The target is a transposase IS200-like domain-containing protein from Brumimicrobium.

Target sequence: MDNLDQVHCHAWIHCLISTKDETPSIQLHFKEELHELIQATFSSMGSTVRIINSSPTHLNCLFNLNPSKSVQEIIDKVRDVSSQFINSKTGVDKQSIWEEDFSCISVDATNIEEVYSFIRDQEIRNLQNNNISEFSQFLEVHGVDLEAAE

Starting minibinder sequence: MKPLTREQFYQAYDNAMDMDLHSKQVRRLTREVREAEAAGDTDKAARTRARLDRAIELLAGYRRQYEAIVN

Backbone model:
């Protein structure tokens, strides 16, 4: 039984995908069913999902990367399956629901609960600032490009 | 970097993720406009330019929000 080894030996990924042109395609009445479908899709690809949350235009997920697959392969499948589902619910006549580009960051094991809380909700008050000094290092280590062209 | 509250940290993080996404989008769409123009496909170039302009506006908005938080 290697449950502990999985948590400490595997890559945790926070991924953000956005609807094409930020069109509000994710509707409240099917949101829970969409999240269940996406979780099942991750599982079918050997990845464990810690949390999924979405707004009408953004989907955030925190998942354990299956070491035999790339993030690109997994997200491509997630986007394909979820696009078919959304199209069936809304009658949207688009080829793809999602923007082609997405953002992902590997999450250090010590930060998993903080990223989980971020995805769950954004109104956390009266908390210590003990992770602030790590913010810019977190972004730099994981390749988030803050110097993009204007 | 100034110290951030926990709420400011989350807001900066949220904006940074969107900045990363849209910076990639701007780079890709810039390339696609150039390719459409080189191919003489004026309809595709115009559609792609419109998407590029929107991506630039989105990126600028997220960057302004990020900088307001961290400065």
């Amino acid at each position: 039984m290697d449950n502990l080894d999985q948590v400490h030996c595997h890559a945790w990924i926070h991924c953000l995908i956005s609807t094409k042109d930020e069109t509000p395609s994710i509707q409240l009445h099917f949101k829970e069913e969409l999240h269940e479908l996406i979780q099942a899709t991750f599982s079918s690809m050997g990845s464990t999902v810690r949390i999924i949350n979405s707004s009408p235009t953004h989907l955030n997920c925190l998942f354990n990367l299956n070491p035999s697959k790339s993030v690109q392969e997994i997200i491509d499948k997630v986007r394909d399956v979820s696009s078919q589902f959304i199209n069936s619910k809304t009658g949207v006549d688009k080829q793809s629901i999602w923007e082609e580009d997405f953002s992902c960051i590997s999450v250090d094991a010590t930060n998993i609960e903080e990223v989980y809380s971020f995805i769950r909700d954004q109104e956390i008050r009266n908390l210590q600032n003990n992770n602030i000094s790590e913010f810019s290092q977190f972004l730099e280590v994981h390749g988030v490009d803050l110097e993009a062209a204007e | 970097m100034k110290p951030l509250t926990r709420e400011q940290f989350y807001q900066a993080y949220d904006n940074a993720m969107d900045m990363d996404l849209h910076s990639k989008q701007v780079r890709r769409l810039t390339r696609e406009v150039r390719e459409a123009e080189a191919a003489g496909d004026t309809d595709k170039a115009a559609r792609t330019r419109a998407r590029l302009d929107r991506a630039i506006e989105l990126l600028a908005g997220y960057r302004r929000q990020y900088e307001a938080i961290v400065n």

All structures and outcomes here are computed, judged from the modelled interface rather than measured.

## Round 1: R51W

What happens when Arg51, on the binder's second helix, becomes tryptophan?

Result: R51W ranks far worse than the starting design. Arginine forms salt bridges with target Asp21 and Glu99, despite lying against the like-charged Lys20. Tryptophan keeps only the packing on Lys20, and the bond from binder His22 to target Glu22 also goes. A new bridge from binder Arg54 to Asp21 apparently cannot compensate.

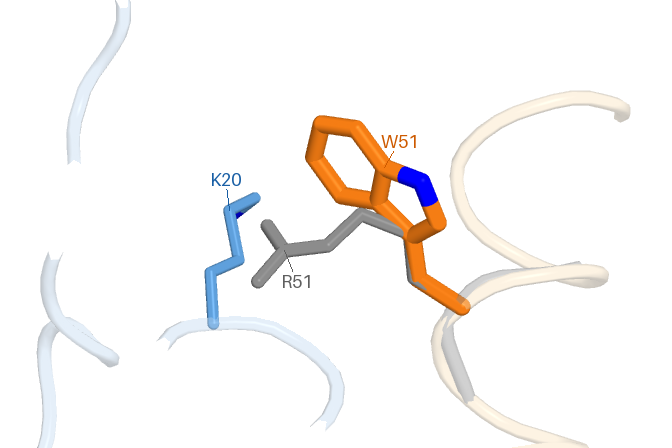
R51W beside target Lys20, with the old binder overlaid on the new pose, the old side chain gray, the new one orange and target residues blue. Dashes in these pictures mark polar contacts in a single prediction; the description keeps to bonds found in a majority of the models.

## Round 2: L4A and S23M

How does the binder fare with alanine for loop residue Leu4 and methionine for first-helix Ser23?

Result: Predicted binding is much weaker with L4A and S23M. The original residues only graze target Ile132 and Ala148, respectively, yet the variant cannot be placed reliably. Such light contacts do not explain the loss, and neither replacement can be singled out.

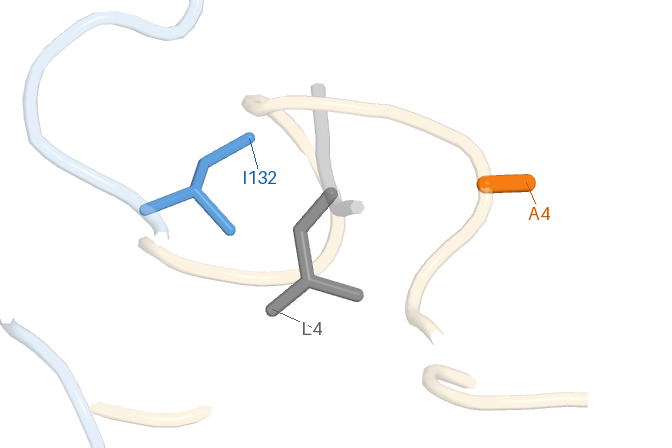
L4A near target Ile132, with the variant overlaid on the earlier pose.

## Round 3: R28Y and R51L

What if an arginine on each binder helix is replaced, Arg28 by tyrosine and Arg51 by leucine?

Result: Together, R28Y and R51L are computed to be highly unfavorable. Arg28 forms salt bridges with target Glu99, Glu100 and Asp101, and Arg51 with Asp21 and Glu99. No dependable pose remains, plausibly because neutral side chains leave this acidic patch without its charge partners.

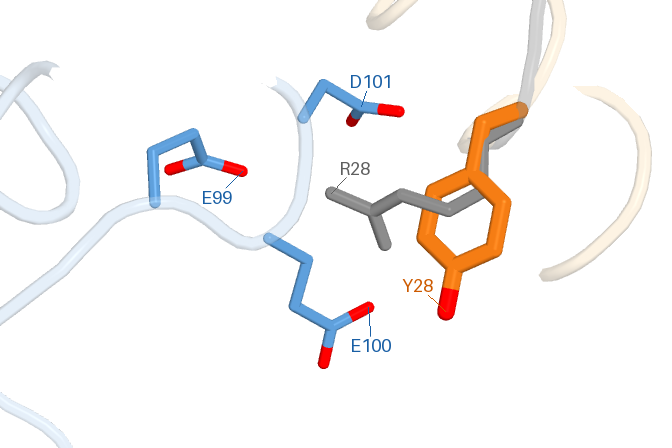
R28Y with target Glu99, Glu100 and Asp101, the variant overlaid on the earlier pose.

## Round 4: R6P

What does proline do in place of Arg6, early in the binder's first helix?

Result: R6P is predicted to be harmless, ranking about the same, and is not kept. A salt bridge with target Glu114 gives way to packing against Leu127. The two may offset each other, and helices often tolerate proline near their start.

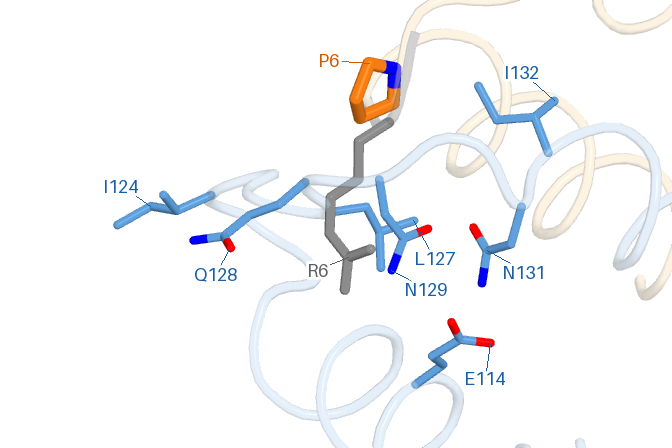
R6P among target residues including Glu114 and Leu127.

## Round 5: Y62K

How does lysine compare with Tyr62 on the binder's second helix?

Result: Y62K ranks far worse. Tyrosine hydrogen-bonds to target Glu22, and although lysine could in principle pair with that acid, the variant finds no convincing placement. The ring's shape and rigidity may matter more than an opposite charge.

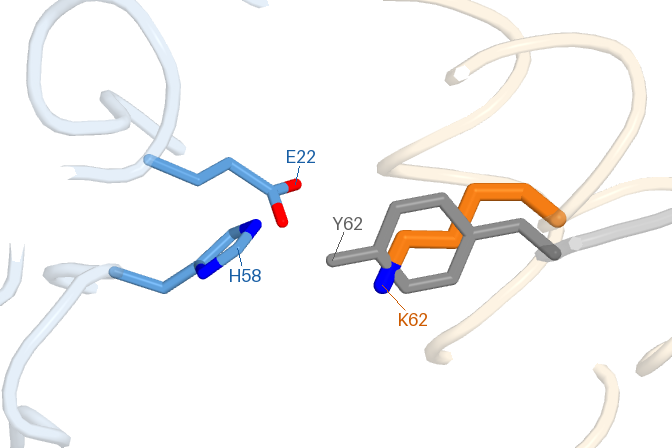
Y62K with target Glu22 and His58.

## Round 6: K24P

What follows when Lys24, within the binder's first helix, becomes proline?

Result: K24P is predicted to be very harmful. Lysine lies against target Asp101 and hydrogen-bonds to the backbone of Phe102, whereas proline only brushes Asp101. The binder shifts, and its Arg28 loses the bridge to target Glu99. Proline lacks a backbone amide hydrogen, so it probably disturbs the helix as well.

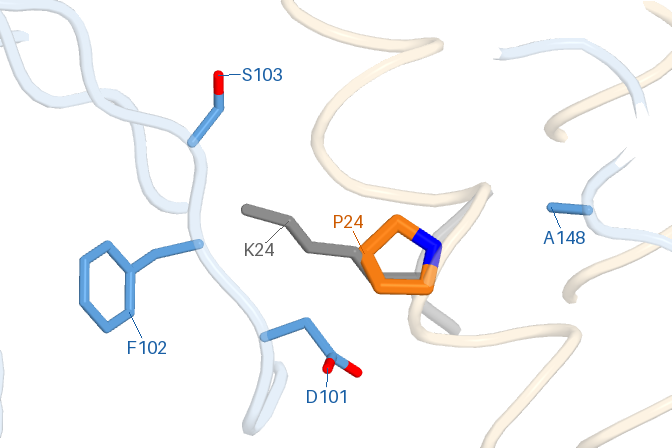
K24P near target Asp101, Phe102 and Ser103.

## Round 7: R63V

What is the effect of valine in place of Arg63 on the binder's second helix?

Result: Predicted binding is weaker with R63V. The salt bridge to target Glu150 disappears, valine makes no lasting contact, and the pose moves. Both the lost charge pair and valine's modest helix preference could contribute.

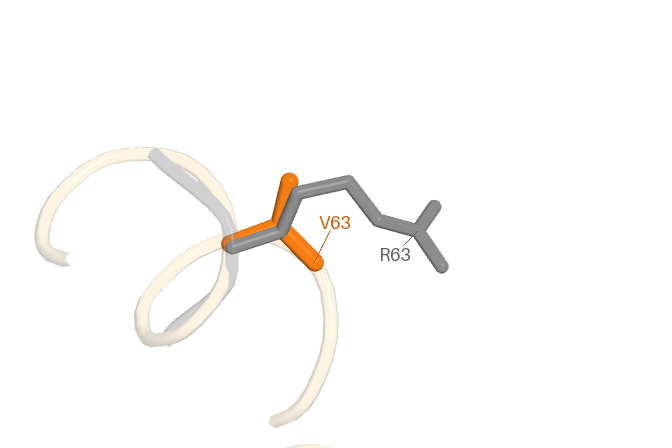
R63V with the old binder overlaid on the new pose and no target residue near enough to draw.

## Round 8: Y13E

How does the binder respond when first-helix Tyr13 becomes glutamate?

Result: Y13E is computed to be strongly unfavorable. Tyrosine hydrogen-bonds to target His14 and rests against His14, Ile105 and Phe118. Glutamate yields no trustworthy pose, likely because it removes the ring and brings a charge to a largely nonpolar surface.

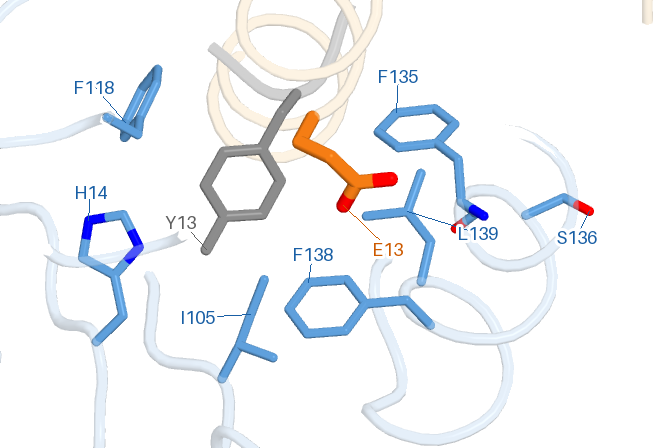
Y13E near target His14, Ile105 and Phe118, with the variant overlaid on the earlier pose.

## Round 9: D20H

What changes with histidine in place of Asp20 on the binder's first helix?

Result: D20H ranks worse. Histidine still touches target Ser103 but lacks aspartate's hydrogen bond to it. The backbone of binder Met17 gains a bond to Ser103, while binder His22 loses its bond to target Glu22. The shorter aspartate seems better suited to the serine.

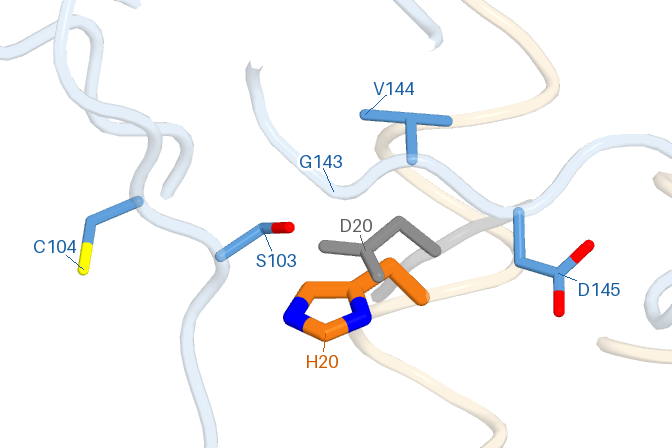
D20H with nearby target residues including Ser103 and Cys104.

## Round 10: D18L

What happens when Asp18, on the binder's first helix, becomes leucine?

Result: Predicted binding is stronger, and D18L enters the working design. Aspartate hydrogen-bonds to target His58 but sits near the like-charged Glu22. Leucine instead nestles against target Leu16 and His58. Less repulsion and more nonpolar contact probably outweigh the loss of that bond and of the one from binder His22 to Glu22.

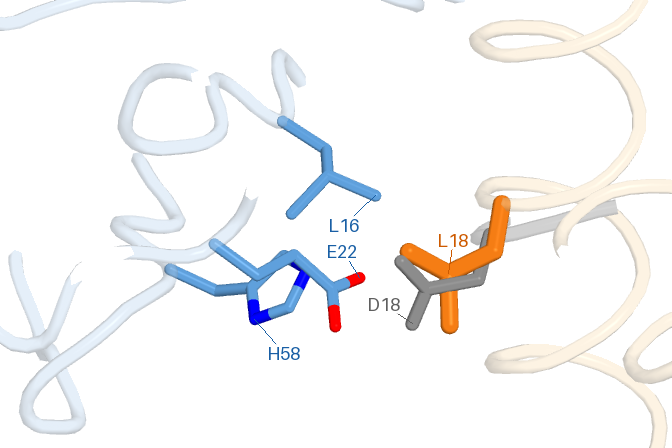
D18L with target Leu16, Glu22 and His58.

## Round 11: R28Q

How does glutamine perform in place of the binder's first-helix Arg28?

Result: R28Q ranks far worse than the working design. Arginine pairs with target Glu99, Glu100 and Asp101, and with glutamine the binder has no reliable placement. Since glutamine is polar but neutral and shorter, this patch appears to need positive charge, reach or both.

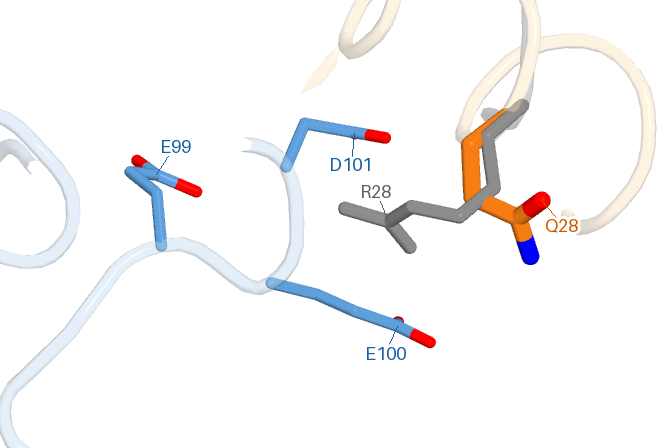
R28Q with target Glu99, Glu100 and Asp101.

## Round 12: Y10W

What does tryptophan do in place of Tyr10 on the binder's first helix?

Result: Y10W is predicted to be helpful and is carried forward. Tyrosine lies against target Glu114 and Phe118 and, in the working design, hydrogen-bonds to Glu114. Tryptophan gives up that bond but extends the packing to Val115. Broader coverage of this target helix seems worth more than the hydroxyl.

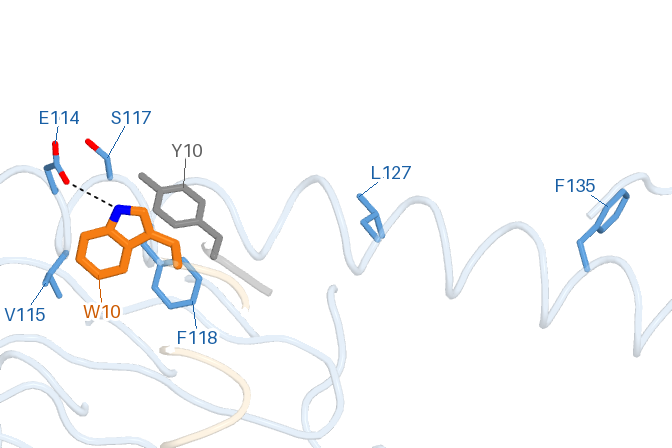
Y10W among target residues including Glu114, Val115 and Phe118.

## Round 13: Q25S and I69T

What if the binder's first-helix Gln25 becomes serine while second-helix Ile69 becomes threonine?

Result: The pair Q25S and I69T is computed to be favorable, and both join the working design. Glutamine touches target Glu99 and Asp101 and hydrogen-bonds to Glu99, whereas serine bonds to Asp101. Neither residue at position 69 contacts the target consistently. As the pose adjusts, binder Leu21 gains packing on target Leu16, binder Arg54 meets target Asp21, and binder His22 regains its bond to target Glu22. The smaller serine may permit this reseating, but neither replacement is tested alone.

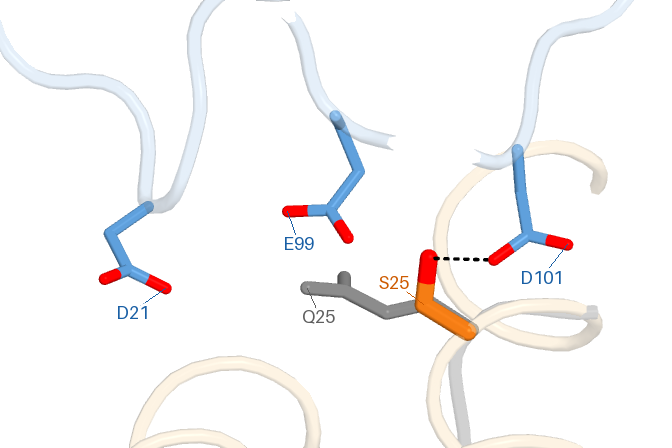
Q25S with target Asp21, Glu99 and Asp101.

## Round 14: Y13W and L58F

How does the binder fare with tryptophan for first-helix Tyr13 and phenylalanine for second-helix Leu58?

Result: With Y13W and L58F, the design ranks worse. Tryptophan retains the contacts with target His14 and Phe118 and adds Ile105 and Phe138. Phenylalanine keeps target Glu22 and adds Asp21. However, the binder moves, and its Arg54 loses a hydrogen bond to the Asp21 backbone. The added bulk may disturb the fit, though the contacts do not settle the cause or which replacement is responsible.

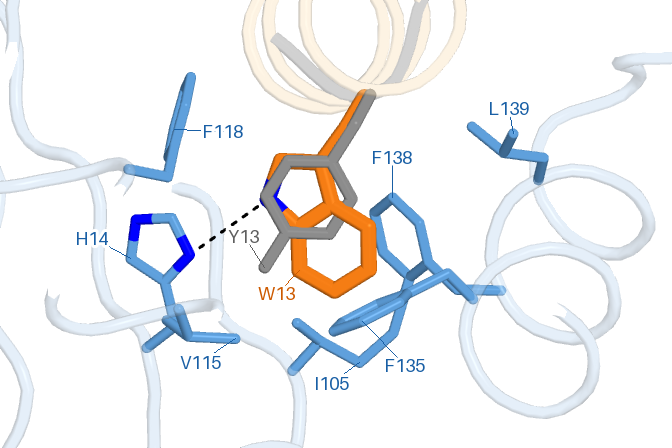
Y13W near target His14, Ile105, Phe118 and Phe138, with the old binder overlaid on the new pose.

## Round 15: S25E and R28Y

What follows when Ser25 becomes glutamate and Arg28 becomes tyrosine, a turn apart on the binder's first helix?

Result: Predicted binding is far weaker with S25E and R28Y. Serine bonds to target Asp101 and arginine bridges Glu99, Glu100 and Asp101, but the variant has no credible pose. Adding an acid while removing a base probably makes the binder repel this loop, although the two effects cannot be separated.

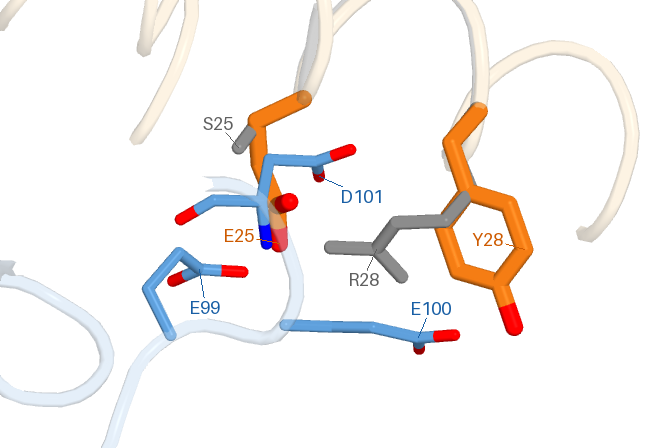
R28Y and S25E with target Glu99, Glu100 and Asp101, the variant overlaid on the earlier pose.

## Round 16: L18M

How does methionine compare with Leu18 on the binder's first helix?

Result: L18M ranks about the same, so leucine stays. Both side chains contact target Leu16 and His58. That shared packing appears sufficient, even though the pose shifts and binder Met17 loses its backbone bond to target Ser103.

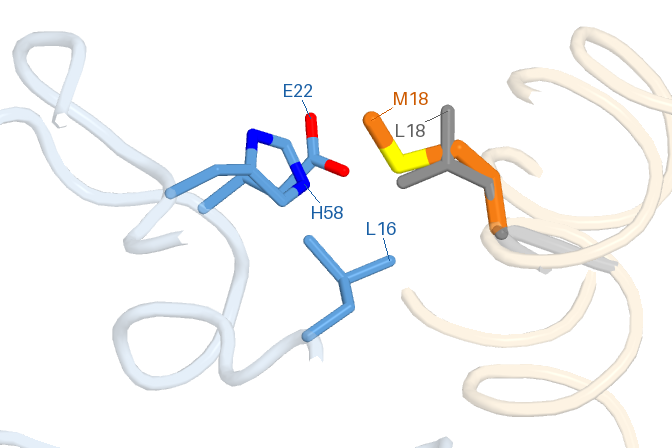
L18M with target Leu16, Glu22 and His58.

## Round 17: R51E

What does reversing the charge of the binder's second-helix Arg51 do?

Result: R51E is predicted to be harmful. Glutamate forms a salt bridge with target Lys20 but gives up those with Asp21 and Glu99. The binder also shifts, drawing its Leu21 off target Leu16, Ile17 and Ser18. Satisfying the lysine seems a poor exchange for these losses.

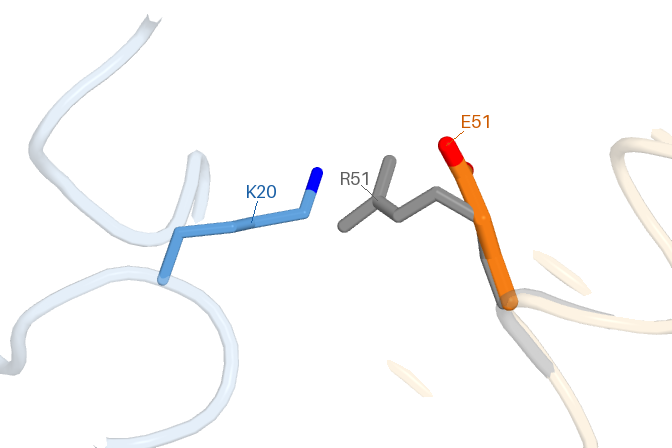
R51E beside target Lys20, with the old binder overlaid on the new pose.

## Round 18: L18F

What if the binder's Leu18 becomes the aromatic phenylalanine?

Result: Predicted binding is essentially unchanged by L18F, which is not adopted. The pose moves, but the ring meets target Leu16 and His58 as leucine does. Nonpolar character seems to count for more here than exact shape.

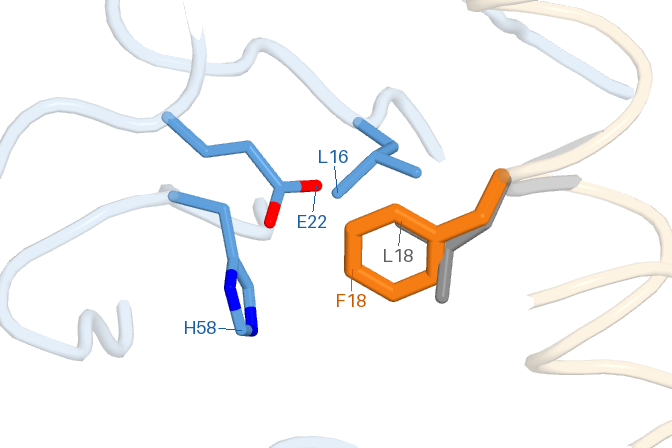
L18F near target Leu16, Glu22 and His58, with the old binder overlaid on the new pose.

## Round 19: R51H

How does histidine perform in place of the binder's Arg51?

Result: R51H is predicted to be harmless but no better, so arginine stays. Histidine lacks the salt bridges, yet rests against target Lys20 without the like-charge conflict and hydrogen-bonds to Glu99. Tryptophan and glutamate both lose Glu99, suggesting that a polar link to it matters more than a full positive charge.

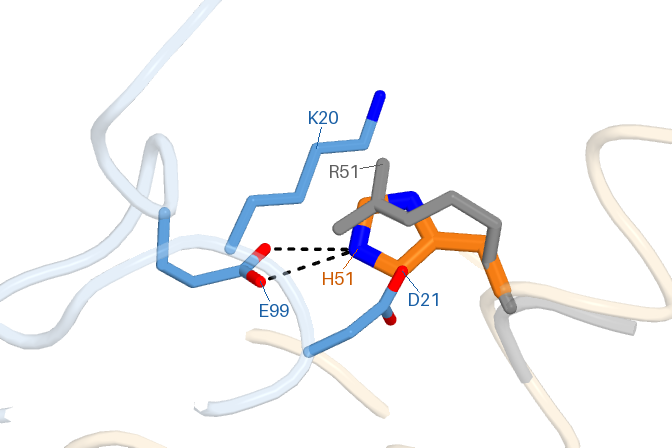
R51H with target Lys20, Asp21 and Glu99.

## What the target wants

The best design carries D18L, Y10W, Q25S and I69T. It ranks far better than the start, and its interface is predicted with confidence.

Final sequence: MKPLTREQFWQAYDNAMLMDLHSKSVRRLTREVREAEAAGDTDKAARTRARLDRAIELLAGYRRQYEATVN

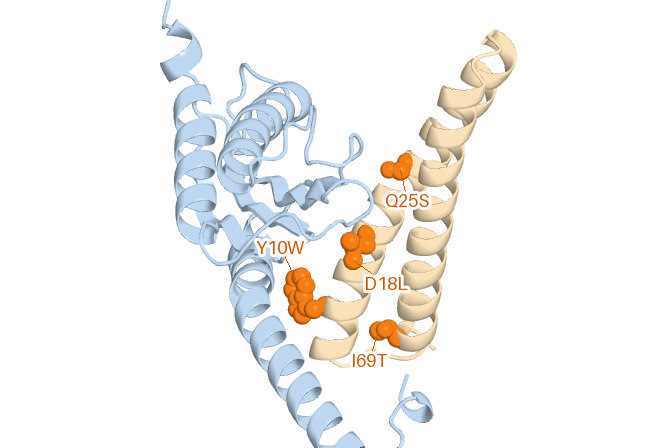
The whole final complex, with the target pale blue, the binder pale orange and side chains that differ from the start as orange spheres.

The predictions favor a binder whose first helix presents a nonpolar stretch followed by a polar one. Binder Trp10 covers target Glu114, Val115 and Phe118, and binder Tyr13 offers target His14 both a ring and a hydrogen bond. Position 18 suits leucine, methionine or phenylalanine against target Leu16 and His58. Binder Met17 and Leu21 also lie on the target's strands, though neither is varied.

In the polar region, the predictions favor binder Asp20 against target Ser103, Lys24 against the target's Phe102 backbone, and especially Arg28 against the target's acidic loop from Glu99 to Asp101. Binder Ser25 is supported only in combination with Thr69. On the second helix, they favor Tyr62 facing target Glu22, arginine or histidine at position 51 reaching target Glu99, and arginine over valine at position 63.

The modelled outcomes argue against neutralizing binder position 28, placing acids at 13, 18 or 51, putting tryptophan at 51, or introducing proline at 24. Larger side chains at 13 and 58 together add contacts yet rank worse, so extra contact alone does not ensure stronger predicted binding.